Mutating a minibinder against endoribonuclease YoeB

The target is endoribonuclease YoeB from Actinomycetota.

Target sequence: MRLDYADRELERKCTDERYMQRKLGAQVAKALKLRITELRYATEMADLLAGTGRWEELSGDLSGKWSARLTANWRLVVRPGEGEAHAVIVVEIVDYHRR

Starting binder sequence: QTEKEELEAAQAAQRAVAAAAGLPDPRDRRPYPRLSPGRLERLVDLYAEAIRSMSSSNAKELLEVLAIDYIEDVASDRELDRARRRLDRAANQ

The predicted pose of the binder on its target:
């Protein structure tokens, strides 16, 4: 799928390897690279459920969004792009340890 | 295209490791049972060997992350930390 980003900070975290490592640490950055690679080569969102990435469709106020684990309590949140059915928008990278 | 092939190879290797360890297919969405220490050590050994057998450093890293993601569901935090160090060493060989 084509990847778009909700803002420039997210784009940099997902596309600049030195920046992602500095901001997220080496372990989370490795996991992010894997999840981005899965997104890039998926044809549609449902392909992610058939894989091993622990992708799940979110519900409630987050309906229409999907999340994947980035090791530990870190999560990657995305949503399907509007328009053509093969785009995905990175929305958030979050650490649930920070409550 | 090469990155796609590396991802597919890592995913196929993970499935082969699960089969060799007598574990469910990693694509199965069911909760995985906690592994005994002996079974976990066997699983980590199998992953380390598979990682060393990958043809590129990128494929090794992809399989390493897939392995850690699985082990996070079947091991304690202490066991996961130890497994992570072992698998990182395998990825750098």
């Amino acid at each position: 799928m084509r990847l778009d980003y909700a803002d420039r900070e997210l784009e940099r975290k997902c596309t600049d390897e030195r920046y992602m490592q500095r901001k997220l640490g080496a372990q989370v950055a490795k996991a992010l690279k894997l999840r981005i690679t899965e997104l890039r080569y998926a044809t549609e969102m449902a392909d992610l459920l058939a894989g091993t990435g622990r992708w799940e469709e979110l519900s409630g106020d987050l309906s229409g969004k999907w999340s994947a684990r980035l090791t530990a309590n870190w999560r990657l949140v995305v949503r399907p792009g509007e328009g053509e059915a093969h785009a995905v928008i990175v929305v958030e990278i979050v650490d649930y340890h920070r409550r | 295209q090469t990155e796609k092939e590396e991802l597919e190879a890592a995913q196929a290797a993970q499935r082969a490791v699960a089969a060799a360890a007598g574990l469910p297919d990693p694509r199965d969405r069911r909760p995985y049972p906690r592994l005994s220490p002996g079974r976990l050590e066997r699983l980590v050994d199998l992953y380390a060997e598979a990682i060393r057998s990958m043809s590129s450093s990128n494929a090794k890293e992809l399989l390493e992350v897939l392995a850690i993601d699985y082990i996070e569901d079947v091991a304690s935090d202490r066991e996961l930390d130890r497994a992570r160090r072992r698998l990182d060493r395998a990825a750098n060989q």

Every structure and every verdict on binding here comes from a computed prediction of the interface, not from measurement.

1. We begin with Val65 to Trp, in the binder's third helix, and the result is a large predicted loss. Valine rests against the target's Lys30, Ala31 and Leu34, whereas the tryptophan variant cannot be placed on the target with confidence. A likely reading is that this snug spot has no room for so large a ring.

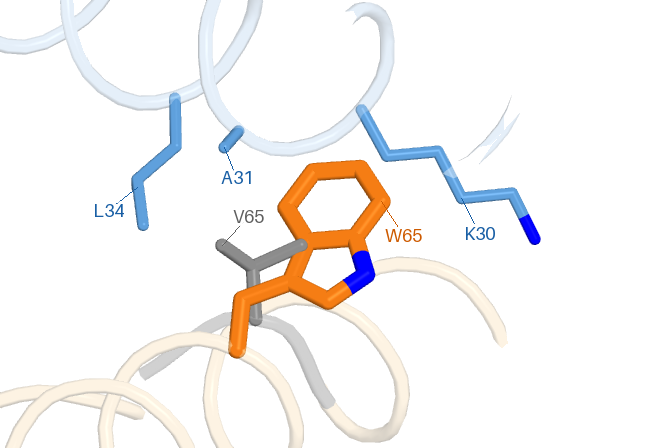
Val65 to Trp, with the old side chain in gray, the new one in orange, and target residues Lys30, Ala31 and Leu34 in blue. Dashes in these pictures mark polar contacts in a single prediction; the text goes by what most predictions agree on, which may be fewer bonds.

2. Glu64 to Ala, Asp69 to Thr and Glu72 to Arg, all in helix 3, are together predicted to be strongly deleterious. Each acid had formed salt bridges with the target: Glu64 with Lys30, Asp69 with Arg35 and Arg69, and Glu72 with Arg69. All of these disappear, and the new arginine brings its positive charge close to target Arg69, which probably adds repulsion.

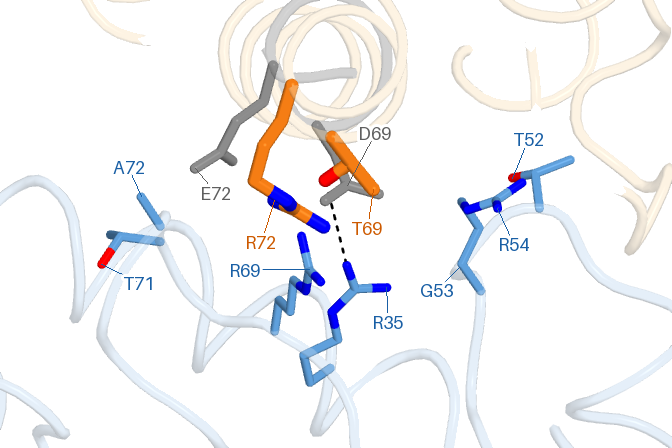
Glu72 to Arg and Asp69 to Thr, shown with target Arg35, Arg54, Arg69 and Thr71.

3. Pairing Arg29 to Asn, in a loop, with Glu61 to Gln, in helix 3, underperforms badly in silico. The binder gives up a hydrogen bond to the backbone of target Trp55, a salt bridge to target Lys33 and packing against target Lys30. Both neutral amides only graze the surface, so either mutation could be responsible.

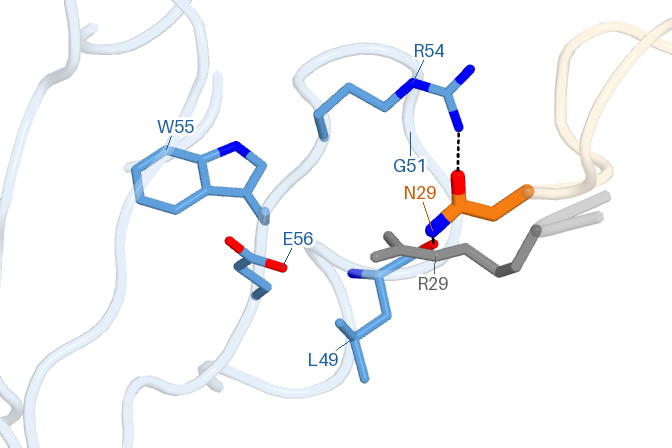
Arg29 to Asn, near target Leu49, Arg54 and Trp55.

4. Now we take Asp69 to Thr and Glu72 to Arg while leaving binder Glu64 alone, and the predicted loss is again large. The parent sequence uses these two acids to engage target Arg35 and Arg69; the variant has no reliable placement to inspect. This pair is therefore enough to do the damage, though we cannot divide the blame between them.

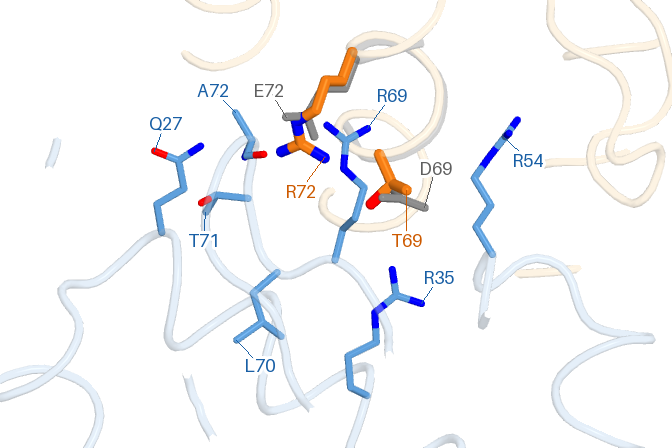
Glu72 to Arg and Asp69 to Thr, with target Arg35, Arg54, Arg69, Thr71 and Ala72.

5. Gln11 to His, in helix 1, is predicted to be deleterious. Glutamine only brushes target Glu38, and histidine makes similarly faint contact with target Glu38 and Thr52. The contacts do not explain this result.

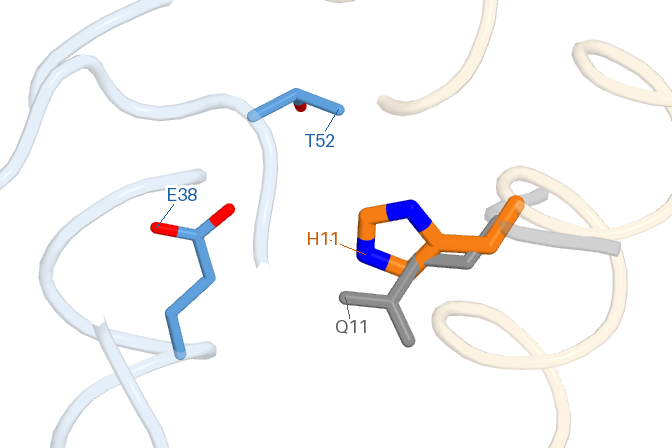
Gln11 to His, beside target Glu38 and Thr52.

6. Arg29 to Lys, Glu61 to Gln and Leu66 to Val give a large predicted loss. Lysine keeps the charge but not the hydrogen bond to the backbone of target Trp55. Glutamine lets go of target Lys30 and Lys33, and the shorter valine in helix 3 hardly reaches target Leu34. Each mutation looks conservative, yet each loosens a contact, and the costs may add up.

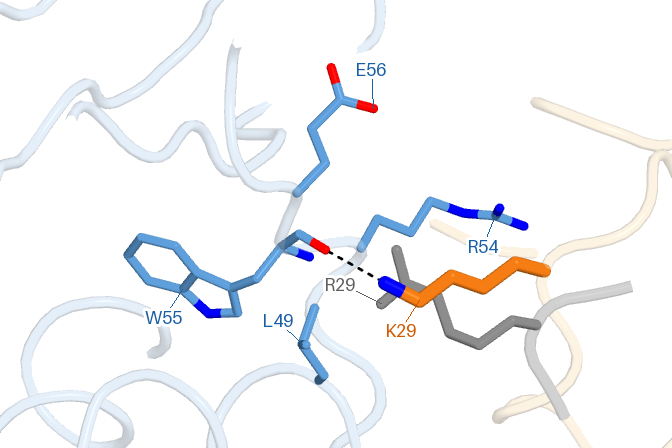
Arg29 to Lys, with target Leu49, Arg54, Trp55 and Glu56.

7. With Leu62 to Ile and Val65 to Ile, the variant underperforms the parent sequence by a wide margin in silico. Both helix 3 positions keep their target partners, Leu34 for the first and Lys30, Ala31 and Leu34 for the second. Further along, however, binder Asp69 loses its backbone hydrogen bond to target Arg69. Perhaps the altered shapes nudge the helix, even though the chemistry stays hydrophobic.

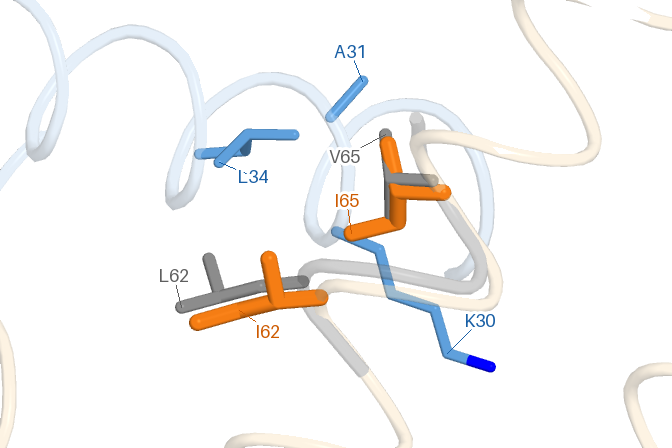
Val65 to Ile and Leu62 to Ile, against target Lys30, Ala31 and Leu34.

8. The combination of Lys4 to Val, Pro26 to Val and Asp69 to Gly is predicted to be highly deleterious. The valines preserve packing on target Tyr41 from helix 1 and on target Thr52 from the loop. Glycine retains the backbone hydrogen bond but forfeits the salt bridges to target Arg35 and Arg69. Removing that side chain with nothing in return, and making the helix more flexible, is a plausible cause, but it is not isolated here.

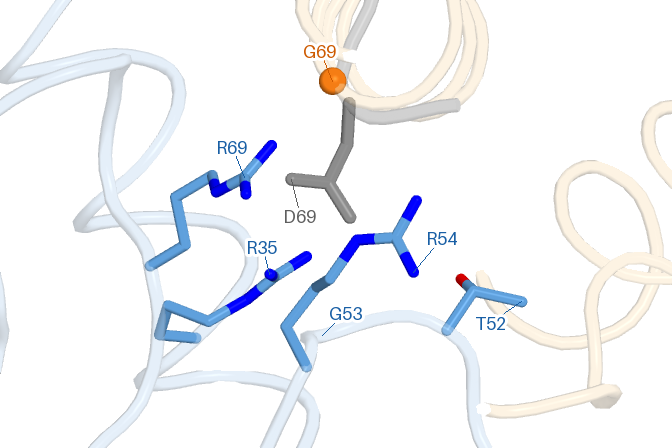
Asp69 to Gly, among target Arg35, Thr52, Arg54 and Arg69.

9. Glu61 to Arg, on its own, produces a predicted loss. Glutamate lies against target Lys30 and pairs with target Lys33, while arginine loses that pairing and sets a positive charge near Lys30. This suggests that the lysine patch prefers an acidic partner.

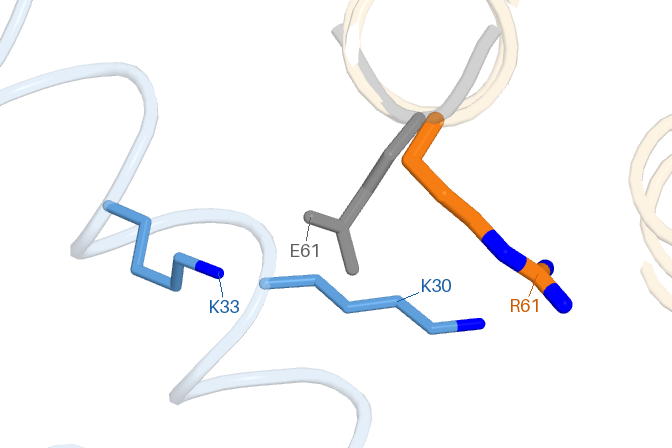
Glu61 to Arg, beside target Lys30 and Lys33.

10. Glu61 to Tyr with Asp73 to Gln, both in helix 3, underperforms in silico. Tyrosine leans on target Lys30 and Lys33 and hydrogen bonds to the Lys30 backbone, but cannot form the old salt bridge. Glutamine trades salt bridges with target Arg54 and Arg69 for a hydrogen bond to Arg54. The neutral contacts apparently do not repay the lost charge pairs.

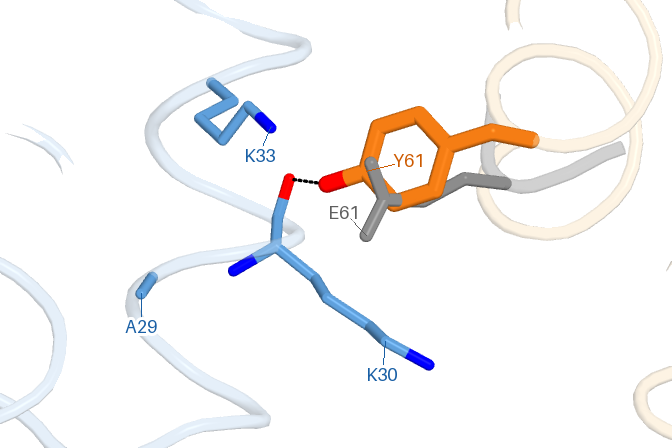
Glu61 to Tyr, with target Ala29, Lys30 and Lys33.

11. Leu62 to Ala, Asp69 to Pro and, in helix 4, Asp88 to Asn are together predicted to be neutral. Alanine scarcely reaches target Leu34, and asparagine drops a salt bridge to target Lys30. Proline loses the aspartate's salt bridges but sits against target Arg69, with the backbone hydrogen bond retained. Meanwhile binder Arg29 gains contact with target Leu49, and binder Tyr70 engages target Thr52 and Arg54. These additions may offset the losses. The parent sequence stays as it is.

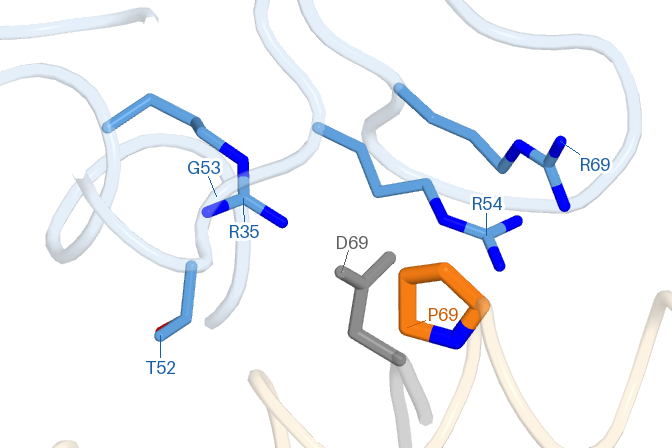
Asp69 to Pro, among target Arg35, Thr52, Arg54 and Arg69.

12. Glu72 to Met is predicted to be beneficial. Glutamate had a salt bridge to target Arg69 and a hydrogen bond to the backbone of target Ala72. Methionine has neither, but keeps the packing against target Arg69 and Thr71. Since this is a single mutation, it earns the credit, and we can infer that a flexible nonpolar chain suits the carbon-rich parts of those residues. This variant becomes the parent sequence.

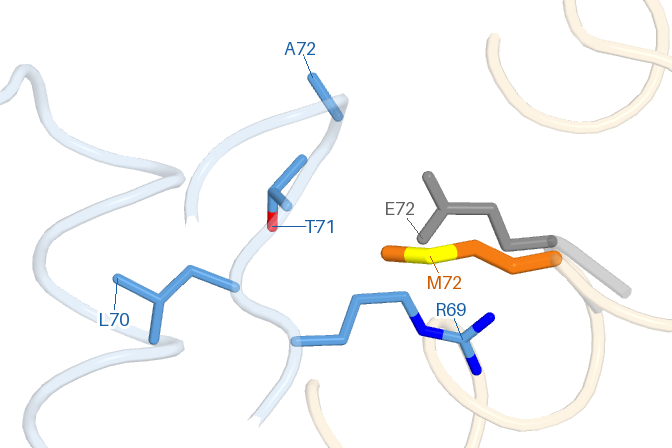
Glu72 to Met, with target Arg69, Leu70, Thr71 and Ala72.

13. Pro26 to Thr and Leu66 to Gln bring a predicted gain. Proline simply rested on target Thr52; threonine also touches target Gly51 and hydrogen bonds to the backbone of target Ala50. Position 66 switches its contact from target Leu34 to Thr52. Binder Asp69 gains packing and a hydrogen bond there too, while losing its salt bridge to target Arg69. A closer polar fit around this target loop may explain the gain, and both mutations are carried forward.

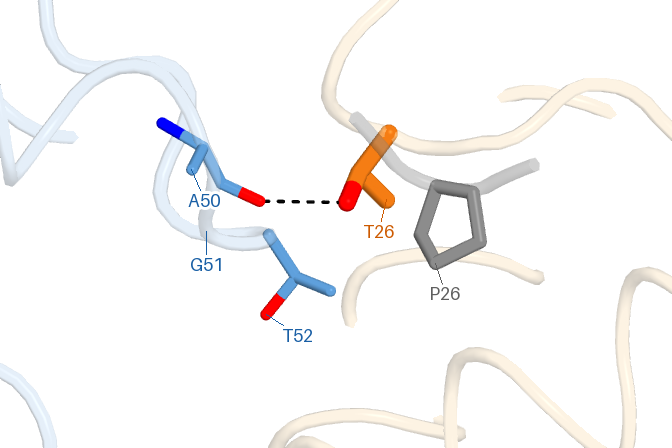
Pro26 to Thr, alongside target Ala50, Gly51 and Thr52.

14. Next come Leu7 to Phe, Thr26 to Pro and Val65 to Asp, for a large predicted loss. In helix 1, phenylalanine keeps leucine's contacts with target Thr37, Glu38 and Tyr41. Proline removes the hydrogen bond to target Ala50. Aspartate gains a salt bridge to target Lys30 but presses a charge against target Leu34, and binder Leu62 loses its hold on that leucine. The charge in a nonpolar spot and the reverted loop are both reasonable suspects.

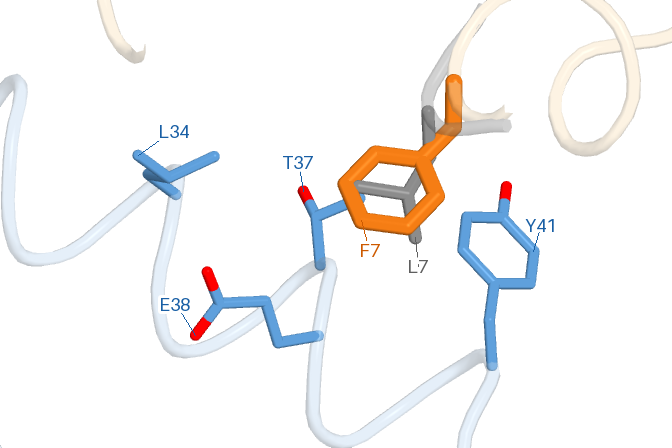
Leu7 to Phe, with target Leu34, Thr37, Glu38 and Tyr41.

15. Glu3 to Ile with Met72 to Asp is predicted to be deleterious. In helix 1, glutamate had packed on target Thr37 and Tyr41, with a hydrogen bond to that tyrosine and a salt bridge to target Arg40. Isoleucine keeps only the packing on Tyr41. Aspartate swaps methionine's packing for a salt bridge to target Arg69, and binder Asp69 regains its own bridge there. Those new charge pairs evidently fail to make up for what is lost.

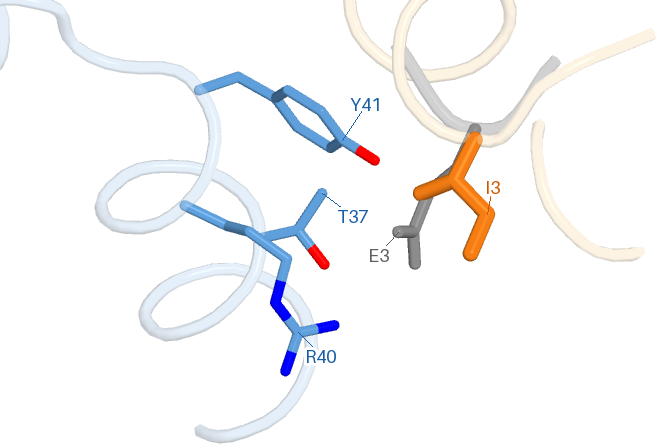
Glu3 to Ile, near target Thr37, Arg40 and Tyr41.

16. A variant carrying Glu6 to Gln, Leu62 to Met and Glu64 to Tyr outperforms the parent sequence in silico. Position 6, in helix 1, has no lasting target contact before or after, and methionine takes over leucine's contact with target Leu34. Tyrosine replaces a salt bridge to target Lys30 with packing on target Gln27 and Lys30, plus a hydrogen bond to Gln27. Its broad ring and hydroxyl offer a possible explanation, but no mutation is tested alone. All three enter the parent sequence.

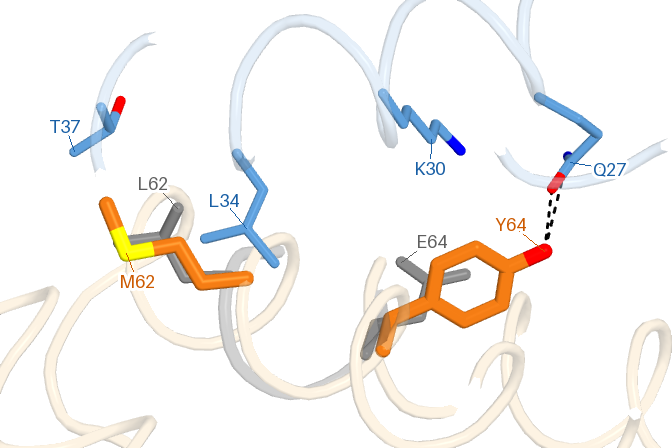
Glu64 to Tyr and Leu62 to Met, with target Gln27, Lys30, Leu34 and Thr37.

17. For Glu3 to Lys with Asp73 to Leu, the predicted loss is large. Lysine reverses the charge that paired with target Arg40, and leucine merely lies against target Arg54 where aspartate had bridged to target Arg54 and Arg69. The binder shifts: its Lys4 leaves target Tyr41 for target Glu44 and Asp47, and its Leu7 also moves onto Asp47. The two acids may help hold the binder in register.

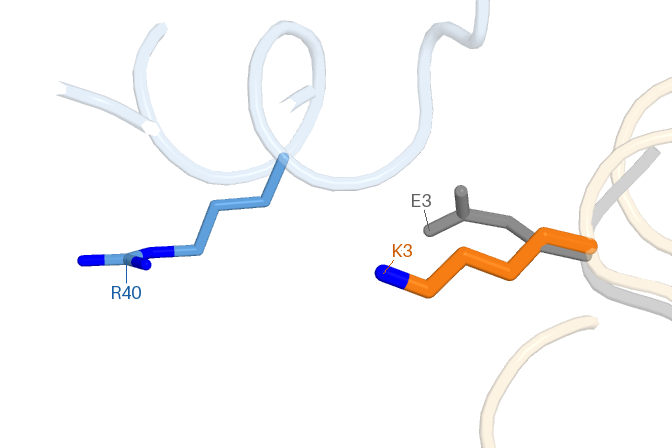
Glu3 to Lys near target Arg40, with the old binder laid onto the new pose.

18. Glu3 to Tyr and Ile68 to Gln are jointly predicted to be strongly deleterious. The first removes the acid that engaged target Arg40 and Tyr41, and the second alters a helix 3 residue that only skimmed target Thr71. No trustworthy arrangement of the complex emerges, so there are no new contacts to interpret, although the result fits a need for glutamate at position 3.

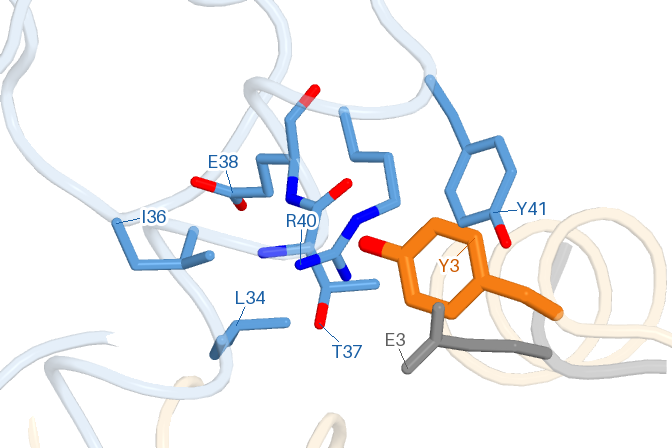
Glu3 to Tyr near target Thr37, Arg40 and Tyr41, with the variant laid onto the earlier design's pose.

19. Leu7 to Phe, Tyr32 to Lys and Tyr64 to Glu come out about level with the parent sequence in silico. Phenylalanine adds target Leu34 to leucine's contacts, and loop position 32 has no stable target contact in either form. Glutamate gives up tyrosine's contacts with target Gln27 and restores the salt bridge to target Lys30. The mutations may each matter little, or they may cancel out. None is carried forward.

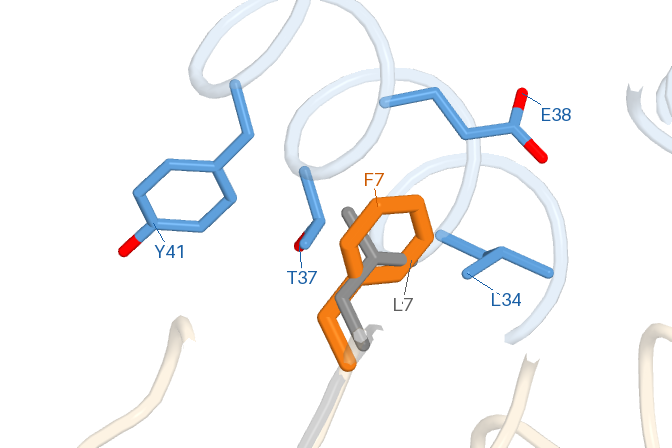
Leu7 to Phe, against target Leu34, Thr37, Glu38 and Tyr41.

The best design overall is variant 16, which far outperforms the starting binder in silico and has a confidently predicted interface. It carries Glu6 to Gln, Pro26 to Thr, Leu62 to Met, Glu64 to Tyr, Leu66 to Gln and Glu72 to Met.

Final binder sequence: QTEKEQLEAAQAAQRAVAAAAGLPDTRDRRPYPRLSPGRLERLVDLYAEAIRSMSSSNAKEMLYVQAIDYIMDVASDRELDRARRRLDRAANQ

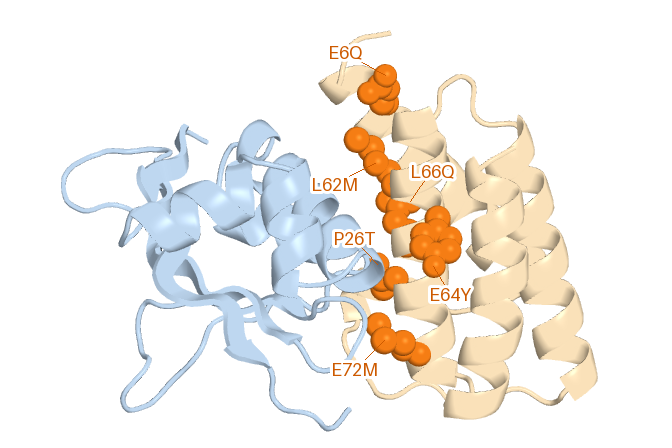
The whole final complex, with the target in pale blue, the binder in pale orange and the side chains that differ from the start as orange spheres.

So what does this target want from a binder? The predictions favor acids facing its basic side chains: binder Glu3 at target Arg40, binder Glu61 at target Lys33, and binder Asp73 at target Arg54 and Arg69. Every variant that replaces one of these is a predicted loss, although only Glu61 is tested alone. Binder Asp69 and Asp88 also form salt bridges, but one variant does without both at no predicted cost while gaining contacts elsewhere.

The predictions also favor well-fitted nonpolar side chains. The clearest case is binder Met72, which beats glutamate even beside target Arg69. A compact valine is favored at binder position 65, against target Lys30, Ala31 and Leu34, with methionine or leucine nearby at position 62. Binder Leu7 covers target Thr37, Glu38 and Tyr41, where phenylalanine may also be tolerated, and position 64 appears to accept tyrosine or glutamate.

Along the target's stretch from Ala50 to Trp55, the favored partners are polar: binder Thr26 and Gln66, supported as a pair, and binder Arg29, which reaches the target backbone. What the predictions discourage is positive charge at binder positions 3, 61 and 72, extra bulk or charge at position 65, and trimming contact residues with nothing gained in return. Much of that evidence comes from combined mutations, so it is firmer as a pattern than for any single residue.